Interviewer: The target is a bacterial Knr4/Smi1-like domain-containing protein.

Its sequence is: MNKTPFKDFDFSSFWDNNEYAQKYYIGTTPTDGQVKDIENELGYKLPQSYIALIKQCNGGEPVNTCFPTQIPTSWANNHITISGIMGIDKDKPYSLCGEMGNRFWIEEWGYPTIGIAICTTPSAGHDMIFLDYRKCGLAGEPSVVHIDEENDYKITTLAACFEEFIRGLVNSKDFES

The starting minibinder is: GISEEEAAFQLLLLLLIARQALRAGELNPELIEKIRKNAEEIKGAVSEHFYKKIIKKLEKAFKEAQ

A model of the two together, with the target as the first chain:
């Protein structure tokens, strides 16, 4: 079941490469050894699609920030919004093992230990996007979920896998009417 | 002035500092007052809701240090 992640996906317009993203998110291209070290620190195997994404650009802010939902969340009735996608360069605060990474959100903020905090949101901590390993185990393929800290950490499944989540991101303009 | 995103980051960093110091047994009254002062300086740059949540988490850590 090994398919090429992001086949035919156009990354040329995916990232908003701005000064804030460079300061807080965008790391240097990781080696396979650095990926393995991060997996060992997190205790989870990272999705191959996520690895492909961070090798293309190691964290950042996407241009398309919204994901449609079928049910309301504390963010909105019909979508959630992300600010950035965390990479693995520990020198960046918004990275999986950086200062404001998975350990911070779980141990210091209080998010449940179900996997990996993978995207930040404009709420700056009142909701977050996680890879959810509860049904697949530590080395399986996690789903992508929204966790609503404002609503007792209610979990809403967004996508069956990370690639599906990324491909499903849409422009915020779709929700401004 | 600093952006709302940078202000939010600074408040998150203060929380991390407080929590790390608490675990190390180093969250003394001088550090607590310094964190409170820095948080107050940022208050107007973020939403009231976010600020109140950070303060609640900080004060919980401060109480635990006693």
């Amino acid at each position: 079941m090994n398919k090429t992640p992001f086949k035919d996906f156009d990354f040329s317009s995916f990232w908003d490469n701005n000064e804030y993203a460079q300061k807080y998110y965008i790391g240097t291209t990781p080696t396979d050894g650095q990926v393995k070290d991060i997996e060992n620190e997190l205790g989870y195997k990272l999705p191959q699609s996520y690895i492909a994404l961070i090798k293309q650009c190691n964290g950042g802010e996407p241009v398309n920030t919204c994901f449609p939902t079928q049910i309301p969340t504390s963010w909105a009735n019909n979508h959630i919004t992300i600010s950035g996608i965390m990479g693995i360069d520990k020198d960046k605060p918004y990275s999986l093992c950086g200062e404001m990474g998975n350990r911070f959100w779980i141990e210091e903020w209080g998010y449940p230990t179900i996997g990996i905090a993978i995207c930040t949101t404009p709420s700056a901590g009142h909701d977050m996007i996680f890879l959810d390993y509860r049904k697949c185990g530590l080395a399986g393929e996690p789903s992508v979920v929204h966790i609503d800290e404002e609503n007792d950490y209610k979990i809403t499944t967004l996508a069956a896998c990370f690639e599906e989540f990324i491909r499903g991101l849409v422009n915020s303009k779709d929700f401004e009417s | 002035g600093i952006s709302e995103e940078e202000a939010a980051f600074q408040l998150l960093l203060l929380l991390l500092i407080a929590r790390q110091a608490l675990r190390a047994g180093e969250l003394n009254p001088e550090l607590i007052e310094k964190i409170r002062k820095n948080a107050e300086e940022i208050k107007g740059a973020v939403s009231e809701h976010f600020y109140k949540k950070i303060i609640k988490k900080l004060e919980k850590a401060f109480k635990e240090a006693q």

Designer: Nothing here is measured; every structure and every effect on binding is a model's prediction.

Interviewer: How does the binder mutation Leu12→Met compare with the starting design, our first reference, in affinity?

Designer: It is predicted to fall short. Leu12, in helix 1, nestles against the target's Met100, Phe104, Trp105 and Trp109. Methionine keeps these and reaches the target's Tyr94, but the binder's Leu16 loses Met100. The more flexible side chain may cost more to hold in place.

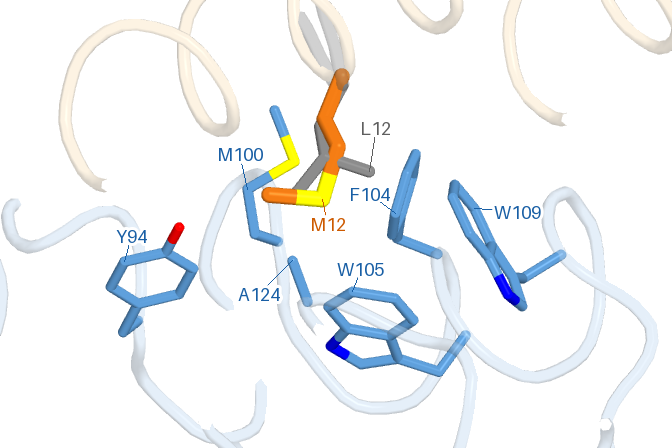
Leu12→Met, with the old side chain gray, the new one orange, and target residues including Tyr94, Met100 and Trp109 blue. The close-ups each come from a single predicted structure, whose polar contacts are dashed; the text counts only contacts that most of the models share.

Interviewer: Does Glu5→Lys sacrifice binding strength?

Designer: No, predicted strength improves. Either side chain at this helix 1 position lies against the target's Tyr20, but glutamate puts a negative charge near the target's Glu61. Lysine turns that likely repulsion into a salt bridge, and this variant becomes the reference.

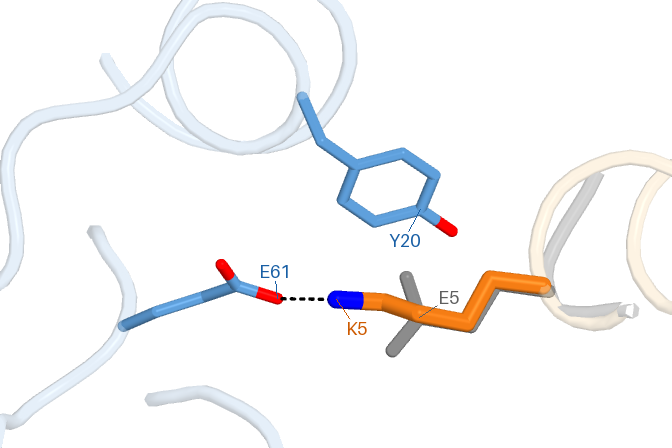
Glu5→Lys beside the target's Tyr20 and Glu61.

Interviewer: Is the Lys57→Arg version a better binder than that reference?

Designer: No, it is modelled as a poorer one. Lys57, in helix 3, rests on the target's Trp109 and hydrogen-bonds to its backbone. Arginine does both and adds a salt bridge to the target's Glu149, but the binder's Lys53 comes off Trp109. Its broader tip may disturb the neighboring packing.

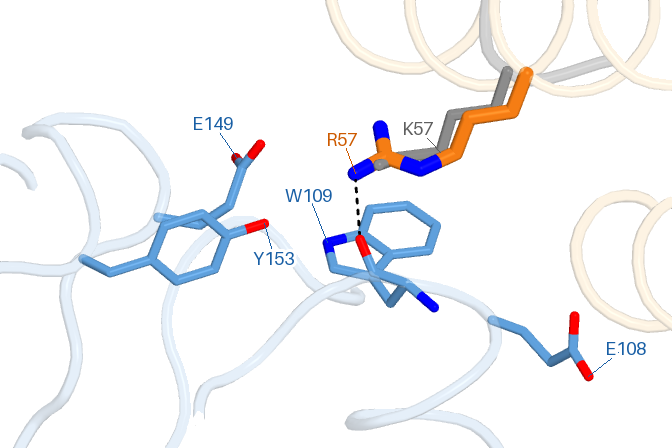
Lys57→Arg with the target's Glu108, Trp109, Glu149 and Tyr153.

Interviewer: How does Leu12→Asn + Ile54→Gln measure up?

Designer: Its computed affinity is below the reference's. Asn12 gives up the target's Trp105 but hydrogen-bonds to Trp109 and the backbone of Ala124. Gln54, in helix 3, touches Trp109 as isoleucine does. Elsewhere, the binder's Lys57 gains a salt bridge to the target's Glu149, while the binder's Leu16, His49 and Lys53 lose some packing. This step alone cannot assign the loss to either mutation.

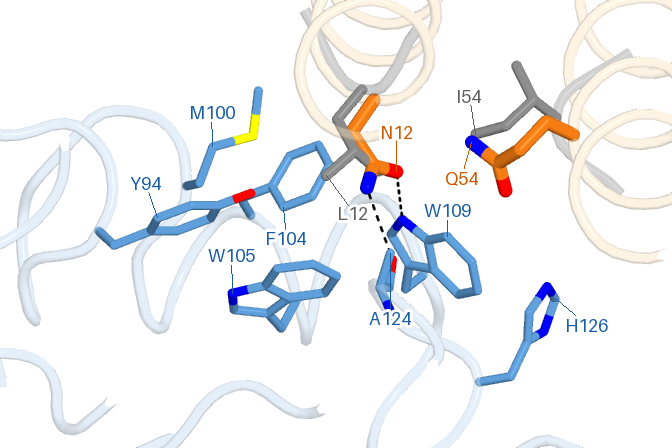
Leu12→Asn + Ile54→Gln among target residues including Trp105, Trp109, Ala124 and His126.

Interviewer: Does Lys57→Tyr cost binding strength?

Designer: Yes, the predicted loss is large. Tyrosine keeps the packing and backbone hydrogen bond with the target's Trp109, and adds a hydrogen bond to its Glu149. Those contacts don't explain the drop; perhaps a rigid ring suits this spot less than a slender, charged chain.

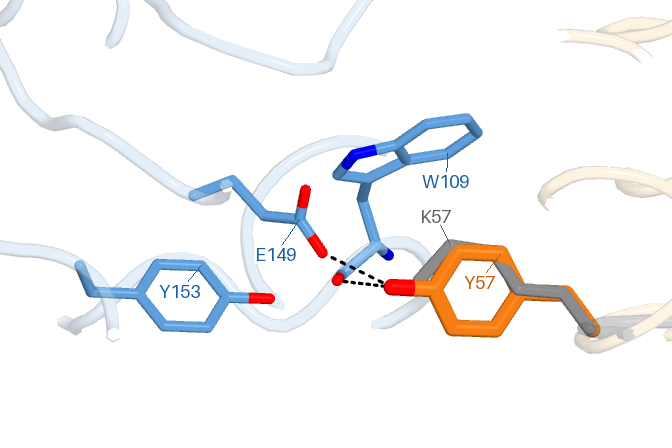
Lys57→Tyr near the target's Trp109, Glu149 and Tyr153.

Interviewer: Does Leu12→Ile make a better binder?

Designer: No, a far poorer one in the prediction. Isoleucine still meets the target's Met100, Phe104 and Trp109, though not Trp105. The binder's Lys53 also loses the target's Trp109 and its salt bridge to Glu150. Isoleucine is leucine's size but branches next to the backbone, so shape is the likely problem.

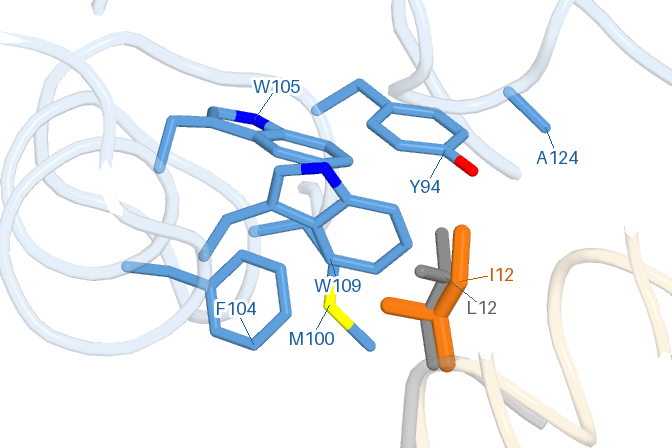
Leu12→Ile with target residues including Met100, Phe104, Trp105 and Trp109.

Interviewer: Where does His49→Tyr stand against the reference?

Designer: It falls short in predicted affinity. His49, in helix 3, leans on the target's His126 and hydrogen-bonds to its Glu150. Tyrosine keeps that bond but lies against Glu150 instead of His126, and the binder's Lys53 loses the target's Trp109. The smaller histidine ring may fit here more easily.

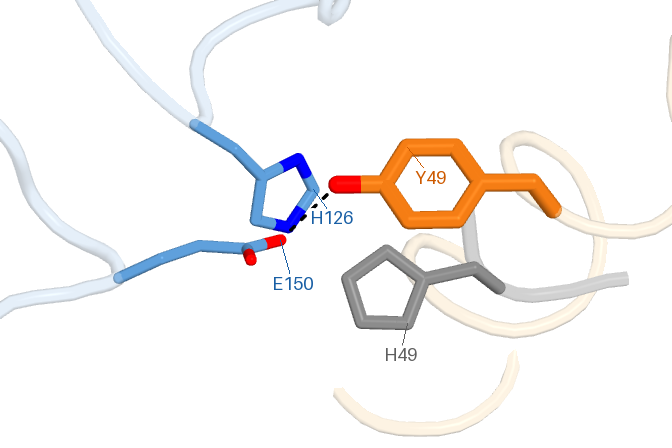
His49→Tyr beside the target's His126 and Glu150.

Interviewer: Is any strength sacrificed with Ala8→Asn + Leu13→Arg?

Designer: No, modelled binding strengthens, and both helix 1 mutations join the reference. Ala8 only grazes the target's Ala124, whereas asparagine settles against it. Arg13 trades leucine's contact with the target's Met100 for a salbridge with its Glu99. Either the closer fit or the charge pairing could help, and their contributions aren't separated.

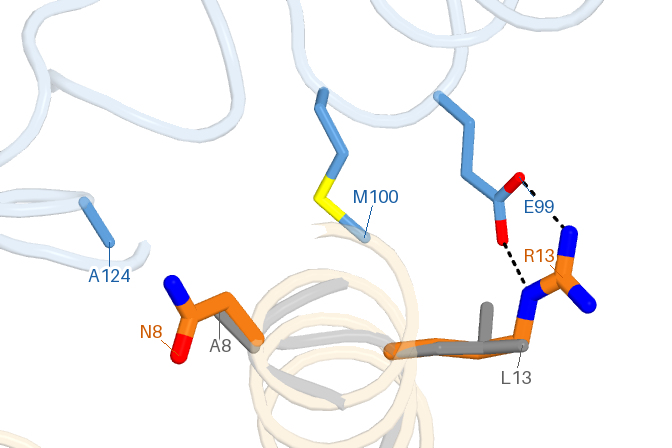
Ala8→Asn + Leu13→Arg with the target's Glu99, Met100 and Ala124.

Interviewer: Is the Lys5→Glu version better than this new reference?

Designer: No, it is expected to bind less well. Contact with the target's Tyr20 persists, but the salt bridge to its Glu61 gives way to neighboring negative charges again. The comparison agrees in both directions, which supports charge as the reason. Lys5 stays.

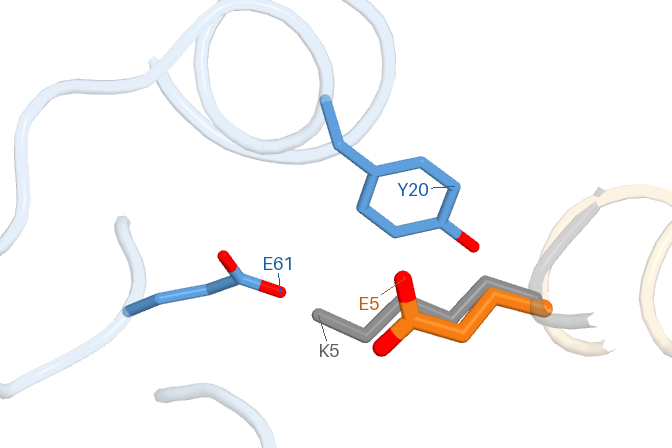
Lys5→Glu next to the target's Tyr20 and Glu61.

Interviewer: How does the affinity of Arg19→Lys + His49→Glu compare?

Designer: It is predicted to trail the reference. Arg19, in helix 1, forms a salt bridge with the target's Glu108, which lysine merely touches. Glu49 loses histidine's contacts with the target's His126 and Glu150, including the hydrogen bond, and brings a like charge close to Glu150. Both changes look unfavorable, but neither is isolated.

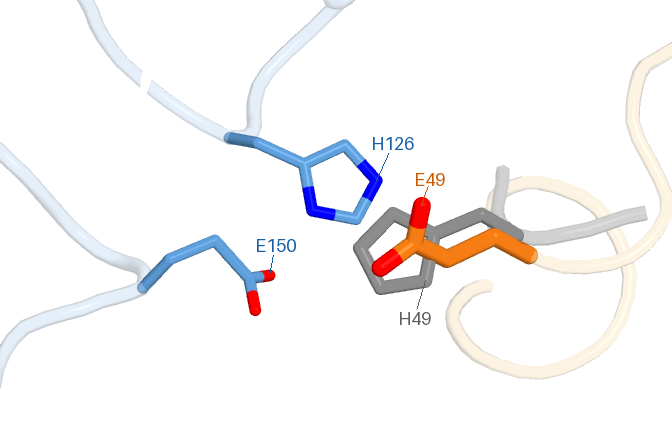
His49→Glu with the target's His126 and Glu150.

Interviewer: Does Lys57→Trp give up binding strength?

Designer: Yes, a great deal, according to the prediction. Tryptophan touches the target's Trp109 but loses the hydrogen bond to its backbone, and the binder's Lys53 loses its salt bridge to the target's Glu150. Taken with arginine and tyrosine, this suggests that position 57 tolerates bulk poorly, especially rings.

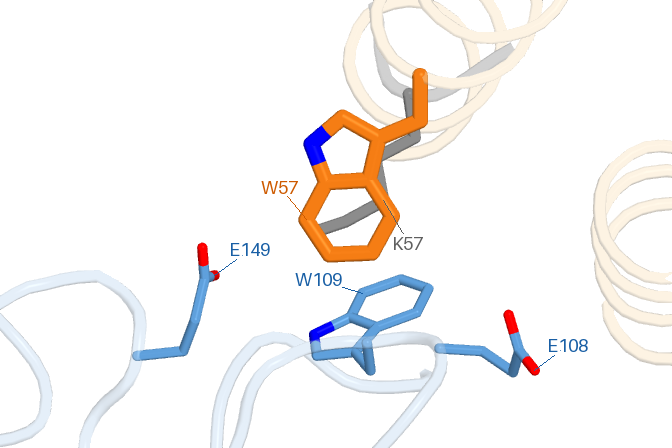
Lys57→Trp near the target's Glu108, Trp109 and Glu149.

Interviewer: Is the binder any better with Arg19→Tyr?

Designer: No, it is computed to be poorer. Tyrosine lies against the target's Phe104 and Glu108, but cannot keep the salt bridge to Glu108. The binder's Phe50 picks up the target's His126, while the binder's Lys53 loses the target's Trp109. The new packing apparently doesn't repay the lost charge pair.

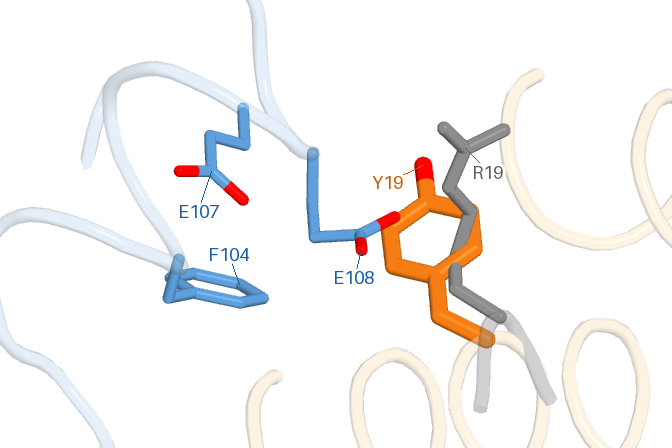
Arg19→Tyr beside the target's Phe104, Glu107 and Glu108.

Interviewer: How does Arg13→Lys compare with the reference?

Designer: It matches it closely in predicted affinity. Lysine preserves the salt bridge to the target's Glu99 and adds packing against that residue and Met100. Either positive side chain seems to serve, and with no clear gain the reference keeps Arg13.

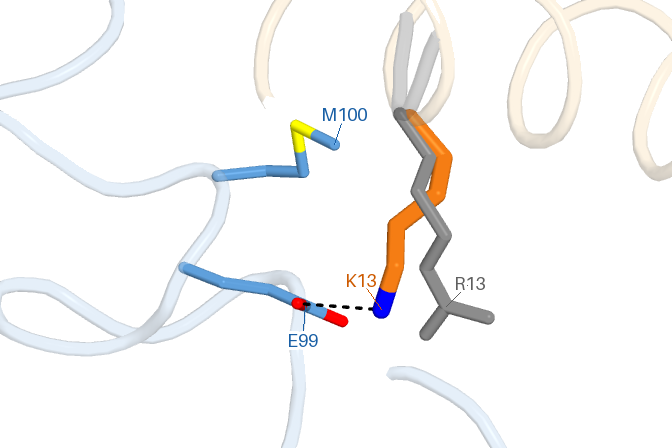
Arg13→Lys with the target's Glu99 and Met100.

Interviewer: Does Leu12→Asn on its own sacrifice strength?

Designer: No, predicted strength improves, and this becomes the reference. Asparagine gives up leucine's packing with the target's Trp105 and Trp109, stays against Met100 and Phe104, and hydrogen-bonds to Trp109 and the Ala124 backbone. A small amide can plausibly satisfy polar groups in this otherwise greasy patch. Among other shifts, the binder's Glu6 gains a hydrogen bond to the target's Tyr24, and the binder's Lys53 loses its salt bridge to the target's Glu150.

This points to Ile54→Gln as the liability in the earlier pair, although binder positions 8 and 13 also differ between those steps.

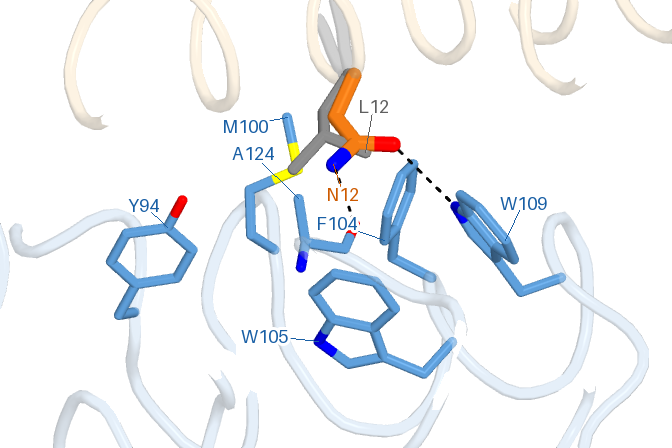
Leu12→Asn among target residues including Met100, Phe104, Trp109 and Ala124.

Interviewer: Is the Asn12→Trp version a better binder?

Designer: No, it is modelled as far poorer. Tryptophan spreads across the target's Tyr94, Met100, Phe104, Trp105, Trp109 and Ala124, but asparagine's hydrogen bonds vanish. The binder's Asn8 loses Ala124, its Arg13 loses Met100, and its Glu6 no longer hydrogen-bonds to the target's Tyr24. The large ring probably crowds the site, so touching more of the target need not mean fitting it better.

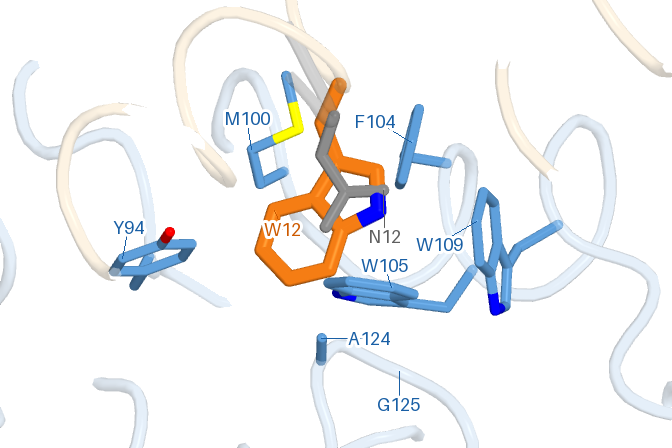
Asn12→Trp with target residues including Tyr94, Met100, Trp105, Trp109 and Ala124.

Interviewer: Which design comes out best overall?

Designer: The one carrying Glu5→Lys + Ala8→Asn + Leu12→Asn + Leu13→Arg. It is predicted to bind far better than the start, and its interface is modelled with confidence.

Its sequence is: GISEKEANFQLNRLLLIARQALRAGELNPELIEKIRKNAEEIKGAVSEHFYKKIIKKLEKAFKEAQ

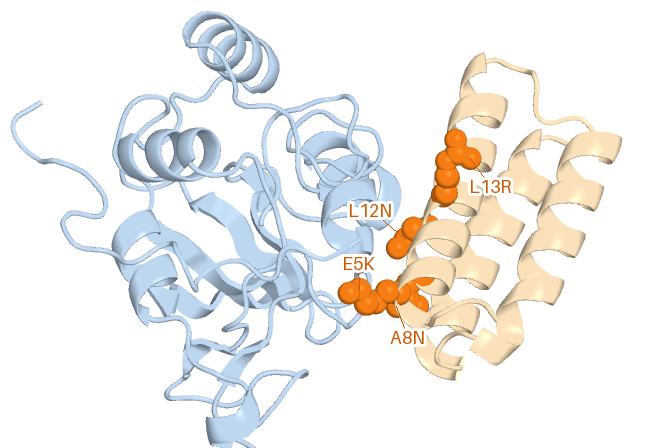
The final complex, with the target pale blue, the binder pale orange, and side chains that differ from the start as orange spheres.

Interviewer: What does this target want from a binder?

Designer: The predictions favor positive charges along helix 1 facing the target's glutamates: lysine at position 5 for Glu61, arginine or lysine at 13 for Glu99, and arginine at 19 for Glu108. At binder position 12 they favor asparagine, which hydrogen-bonds within the patch around the target's Trp109. Leucine comes next, ahead of methionine, while isoleucine and tryptophan fare badly. The binder's Asn8 fits against the target's Ala124, though its benefit is seen only together with Arg13.

On helix 3, they favor His49 against the target's His126 and Glu150, and slender Lys57 and probably nonpolar Ile54 against its Trp109. The binder's Glu6, Phe9, Leu16, Arg23, Phe50 and Lys53 also carry the modelled interface, but no step varies them.

The predictions argue against acidic side chains beside the target's glutamates, rings at binder positions 12, 19 and 57, and enlarging a side chain just to add a contact, particularly when its neighbors lose theirs.